# Fitting a nanobody to a charged helix and its neighboring strand

Charged side chains pose a problem for any binder: they offer salt bridges, but covering them means displacing water. This site, on a helix-turn-helix DNA-binding domain protein from an unclassified Caudoviricetes virus, mixes arginines and acids with small hydrophobic residues. Where should a nanobody answer with charge, and where with hydrocarbon?

Nothing here was assayed; every structure and effect on binding is a model's prediction.

The target: MSTSHMDMSGQILAALRRKAEAMTVGEVVDAVHRASGIRWHRSSVERALRRMVAGGMVDAVRQEAGSPRFEVTQ

The starting nanobody: QVQLVESGGGLVQAGGSLRLACIASGRTSSIYDMAWFRQAPGKEREFVAAIRWSDGSTYYGESVKGRFTISRDNAKNTVYLQMNRLKPEDTAVYFCAATVIPPREYDELEQWEFWGQGTQVTVSS

Folding the sequences together gives this model.
Amino acid sequence: MSTSHMDMSGQILAALRRKAEAMTVGEVVDAVHRASGIRWHRSSVERALRRMVAGGMVDAVRQEAGSPRFEVTQ
Amino acid sequence: QVQLVESGGGLVQAGGSLRLACIASGRTSSIYDMAWFRQAPGKEREFVAAIRWSDGSTYYGESVKGRFTISRDNAKNTVYLQMNRLKPEDTAVYFCAATVIPPREYDELEQWEFWGQGTQVTVSS
């Protein structure tokens, strides 16, 4: 099954699992685009990340400067 | 995982004042914004006030502007809601909320992923 058949949430999780470091929303959008060819709207990615954080699948890491970063909960 | 616990609710006469507190625990370093919402019986949950954790910027719903003040104490991971000149219409369960991504629309409930259990405020005439 190719990445072109995964929904947005699946694409986001795959991108987060591939990267060793936490990513910003913009970096997730870019990573998903590079992998799938799809550039999802930033607001849609944010909404998905909020749900994943609330559900415990993803952790948010606040930065002193800059945007919050996200990583898969270990 | 962030847990929010409200306190300070109670019965107060119209024209009176009350101070609510919300203590955050768990992974609180990830919080960007905290807010108060309220819900009266039979009504939808409505936005009251929010504060940006980083710089203390505040935002208010129109029905409470000028009467309510949101503030924070970062050392205690606590947000306060000072409610002055209370009216019977302010009677509601007050909920603390938090988000790890700055909201685009403060009154949009889906933009707040952590919620407390609520504290009852009753304003008698």

Numbering runs sequentially along each chain, without an antibody scheme. Each step makes one replacement in the parent, the best design so far.

## 1. R104L

Does R104L, in CDR3, hurt or help binding? It hurts, the model predicts. The binder's R104 forms a salt bridge with target E46 while sitting near the like-charged R42. Leucine makes no lasting contact, so the bridge seems worth the repulsion.

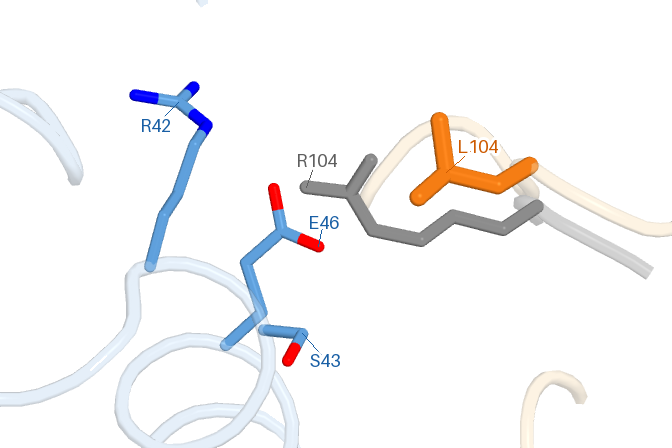
R104L beside target R42, S43 and E46, with the old side chain gray, the new orange and target residues blue. Throughout, dashed lines are the polar contacts of just the one model drawn; the discussion ignores those that don't recur across predictions.

## 2. Y32R

Is Y32R, in CDR1, positive, negative or null for affinity? Strongly negative, by prediction. The tyrosine lies against target R62 and P68, whereas the variant finds no reliable pose. Trading an aromatic ring for a positive charge beside R62 may be to blame.

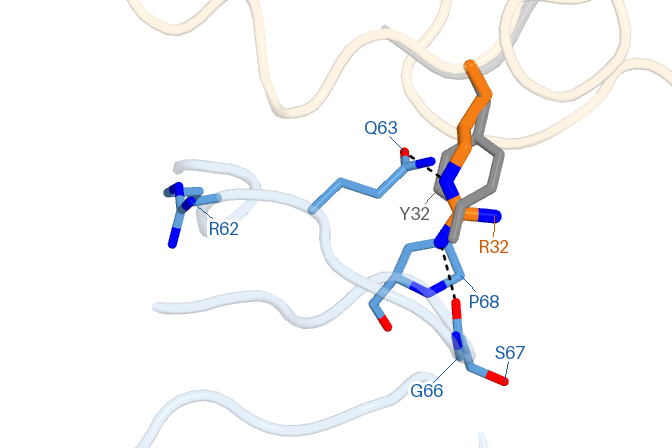
Y32R with target R62 and P68.

## 3. I101V

What does I101V, in CDR3, do to affinity? It reduces predicted affinity. Isoleucine nestles against target E46, R50 and F70, and its backbone hydrogen-bonds to R50. With valine the model cannot place the binder confidently, suggesting that the missing carbon helps fill this spot.

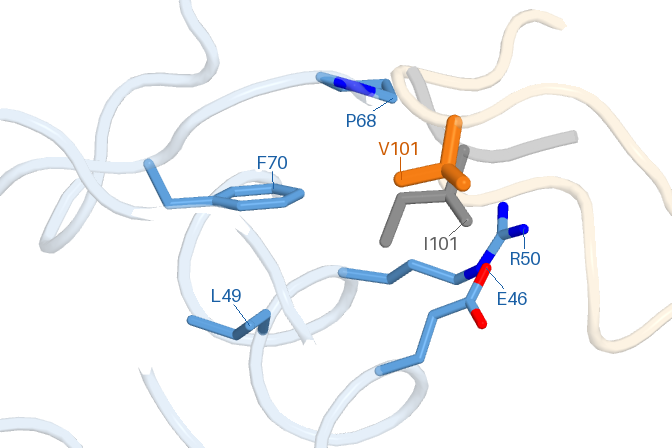
I101V with target E46, R50 and F70.

## 4. P103E

Is the binder worse than its parent after P103E, in CDR3? Yes, it is predicted to bind worse. Proline only grazes target R50, and glutamate leaves the pose uncertain. The contacts explain little, though proline may hold the loop in shape.

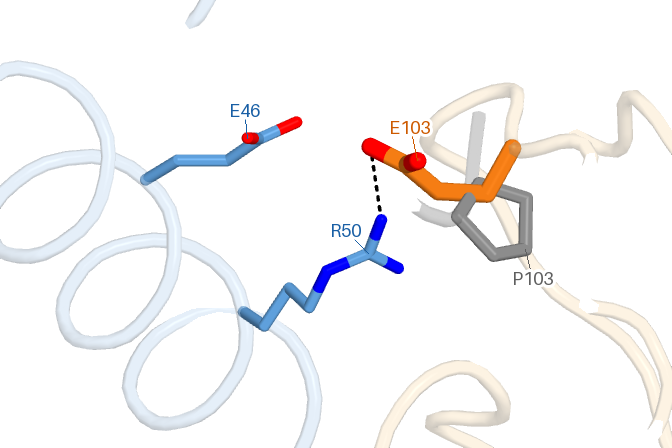
P103E near target E46 and R50.

## 5. E113I

Consider E113I, in CDR3: does it raise, lower or preserve binding? It raises computed binding. Glutamate forms a salt bridge with target R50; isoleucine keeps touching R50 and also reaches V53 and A54.

Elsewhere, binder T28 gains a backbone hydrogen bond to target R62, while binder T99, I101 and Q111 lose their hydrogen bonds to R50. Covering the helix's hydrophobic patch apparently outweighs those polar losses. E113I joins the parent.

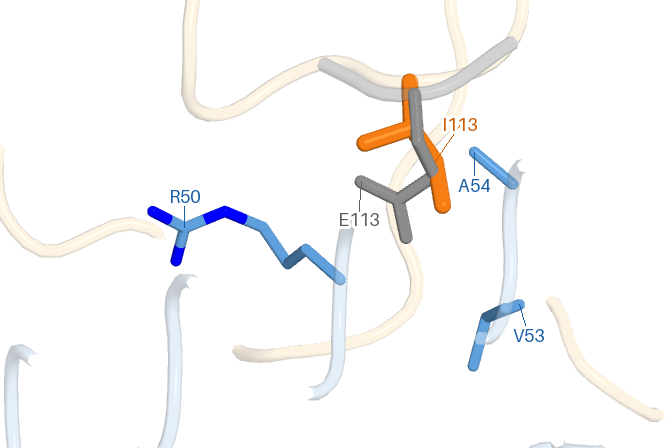
E113I with target R50, V53 and A54.

## 6. S30L

Does S30L, in CDR1, weaken binding? Yes, sharply, in the model. Serine rests on target A60, and leucine extends to V53 and D59 as well. Binder V100 and F114 gain contacts with target R50 and A54, respectively, but binder S29 loses its backbone hydrogen bonding to R62. The extra bulk may push CDR1 out of position.

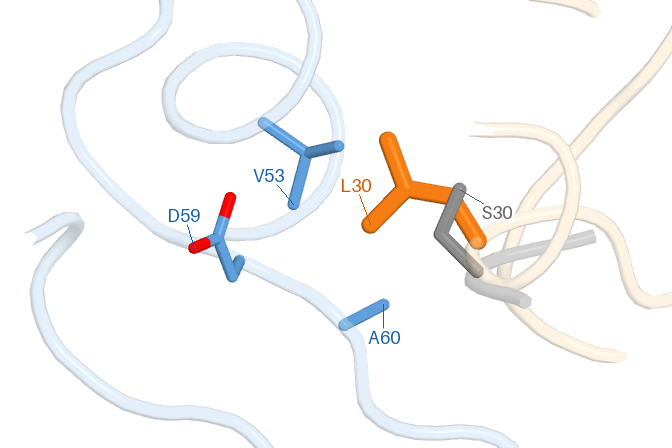
S30L with target V53, D59 and A60.

## 7. I101Y

Does I101Y help or hurt? It is predicted to hurt. Tyrosine keeps target E46 and F70, gives up R50, and reaches V25 and P68. Binder R104 also ceases to sit near target R42. These changes don't obviously explain the decline, but a rigid ring with a hydroxyl may fit poorly.

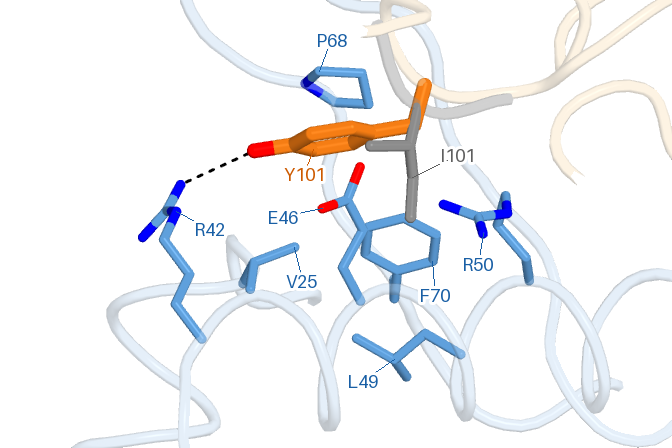
I101Y with target V25, E46, R50, P68 and F70.

## 8. S30V

How does S30V rate for affinity: positive, negative or null? Negative, the model says. Valine touches target A60 just as serine does, so the contacts offer no explanation. Its branched shape may be awkward this close to the target.

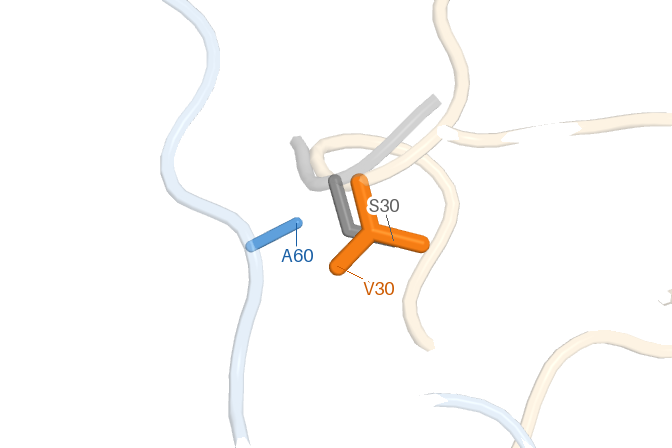
S30V beside target A60.

## 9. I101L

And what does I101L do to affinity? It raises it, by prediction. Leucine retains target E46 and F70 and exchanges R50 for V25. It is the same size as isoleucine but branches farther from the backbone, which probably suits the hydrophobic surface of V25 and F70. I101L is carried forward.

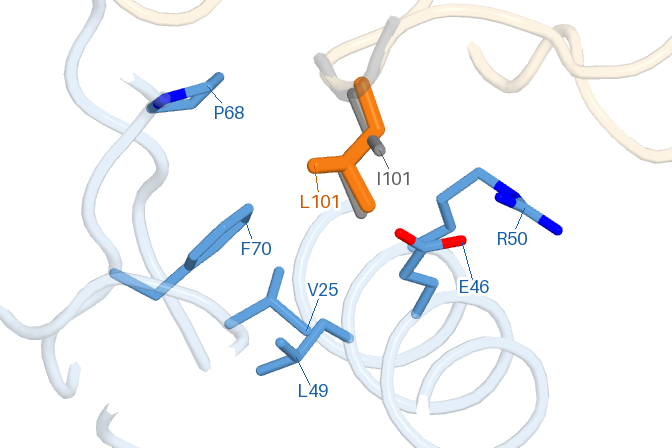
I101L with target V25, E46, R50 and F70.

## 10. Q111Y

Does Q111Y, in CDR3, make a worse binder than the parent? No, predicted binding is about the same. Glutamine and tyrosine both lean on target R50, and the ring brings no evident advantage. The parent keeps Q111.

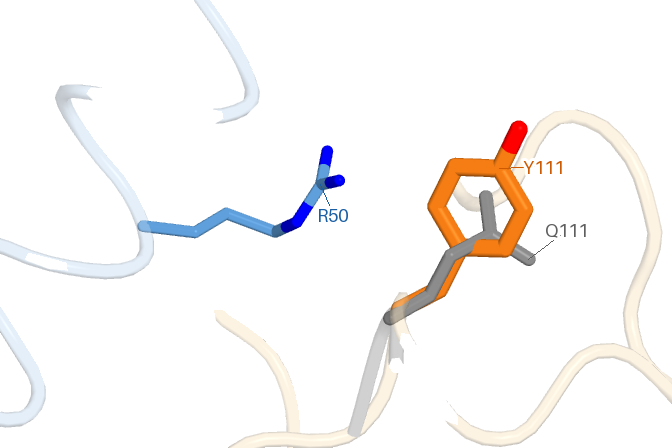
Q111Y beside target R50.

## 11. S30V

Consider S30V in a parent that now carries L101: does binding rise, fall or hold? It falls steeply in the model. Valine touches target V53 as well as A60, and binder F114 reaches target A54. But the backbone-to-backbone hydrogen bond between binder S29 and target R62 disappears. As with S30L, added hydrophobic contact seems poor compensation for that bond.

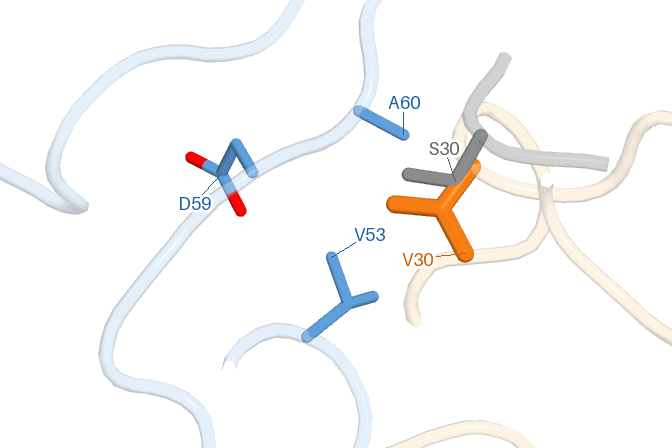
S30V with target V53, D59 and A60.

## 12. L101S

Does L101S weaken binding? Yes, the predicted loss is large. Leucine sits against target V25, E46 and F70, while the serine variant has no dependable pose. A small polar side chain probably leaves this surface unfilled.

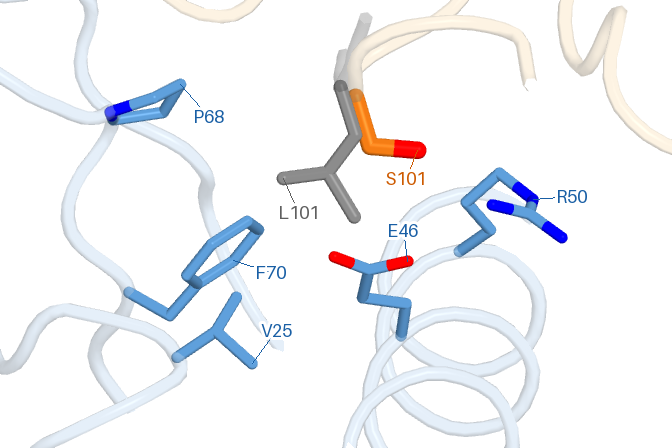
L101S laid onto the parent's pose, with target V25, E46 and F70.

## 13. I31V

Does I31V, in CDR1, hurt or help? Neither, according to the model. Both residues hydrogen-bond to target R62 through their backbone, which may be why trimming the side chain matters little. I31 stays.

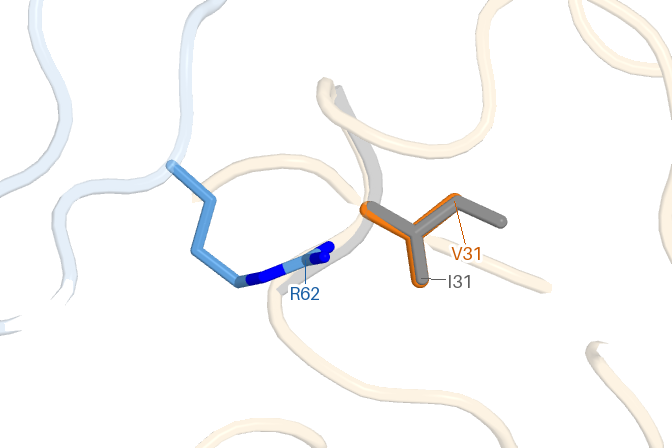
I31V beside target R62.

## 14. S30N

Is S30N positive, negative or null for affinity? Negative, as computed. Asparagine keeps serine's contact with target A60 and adds a hydrogen bond to that residue's backbone. The contacts alone don't account for the result, though this is another side chain larger than serine.

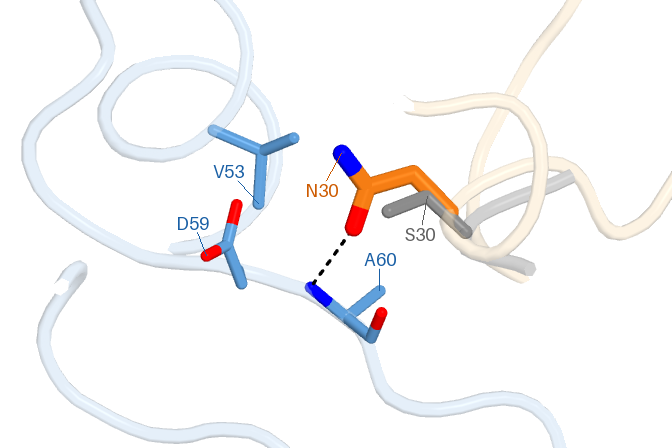
S30N with target V53, D59 and A60.

## 15. S30R

What happens to affinity with S30R? The model reduces it greatly. Arginine still touches target A60 and gains a salt bridge with D59. That looks attractive, but leucine, valine, asparagine and arginine all fare worse than serine here, pointing to limited room whatever the chemistry.

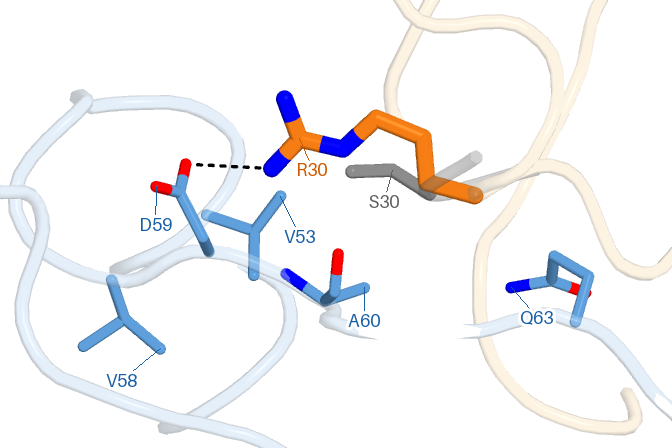
S30R with target D59 and A60.

## 16. S29H

Is the binder worse than its parent after S29H, in CDR1? No, it is predicted to bind better. Histidine preserves serine's backbone-to-backbone hydrogen bond with target R62, rests against D59 and V61, and hydrogen-bonds to D59. Binder S30 also gains a hydrogen bond to D59. This position seems to have room for a polar ring without disturbing the backbone pairing. S29H enters the parent.

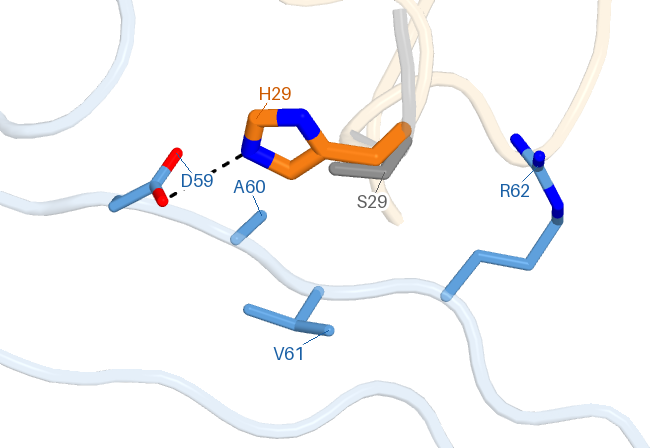
S29H with target D59, V61 and R62.

## 17. E110D

Does E110D, in CDR3, raise, lower or preserve binding? It roughly preserves predicted binding. Glutamate lies against target R47 and forms salt bridges with R47 and R50; the shorter aspartate merely brushes R50. Those bridges may contribute little once competition from water is considered. The parent keeps E110.

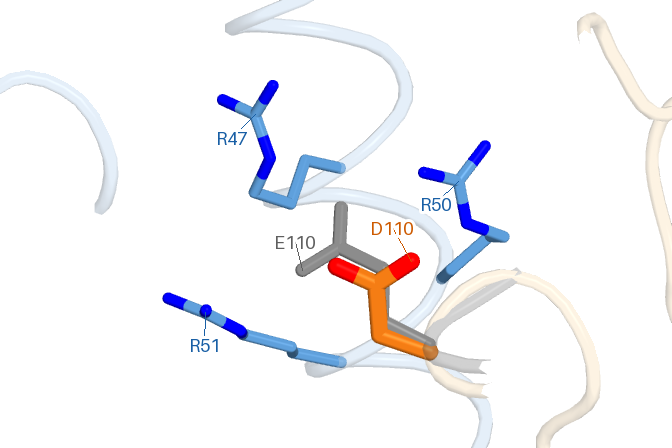
E110D with target R47 and R50.

## What this target wants

The best design combines S29H, I101L and E113I, and is predicted to bind far better than the starting nanobody, with a confidently modelled interface.

Its sequence: QVQLVESGGGLVQAGGSLRLACIASGRTHSIYDMAWFRQAPGKEREFVAAIRWSDGSTYYGESVKGRFTISRDNAKNTVYLQMNRLKPEDTAVYFCAATVLPPREYDELEQWIFWGQGTQVTVSS

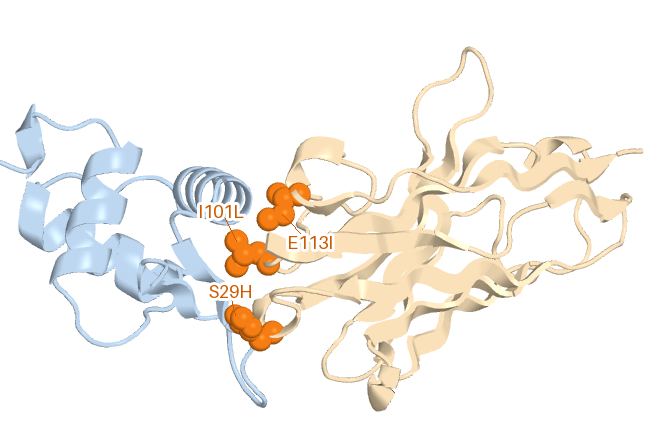
The final complex, with the target pale blue, the binder pale orange and side chains that differ from the start as orange spheres.

In CDR3, the predictions favor well-fitted aliphatic side chains: leucine at binder position 101, against target V25 and F70, and isoleucine at 113, across R50, V53 and A54. Binder V100 and F114 also cover target V53, though neither was varied. At 101, avoid shrinking the side chain or substituting tyrosine.

In CDR1, the predictions favor preserving backbone hydrogen bonds to target R62. That means histidine at binder position 29, engaging target D59 and V61, and a small serine at 30, where every larger residue tried does worse. Keep binder Y32 against target P68, and avoid arginine in its place.

Charge pays selectively in these models. Binder R104 is worth keeping opposite target E46, as is the neighboring P103, while the salt bridges from 110 and 113 appear dispensable. Positions 31, 110 and 111 tolerate the replacements tried. Above all, the predictions favor side chains that fit the available space, and an added contact alone is no guarantee of that.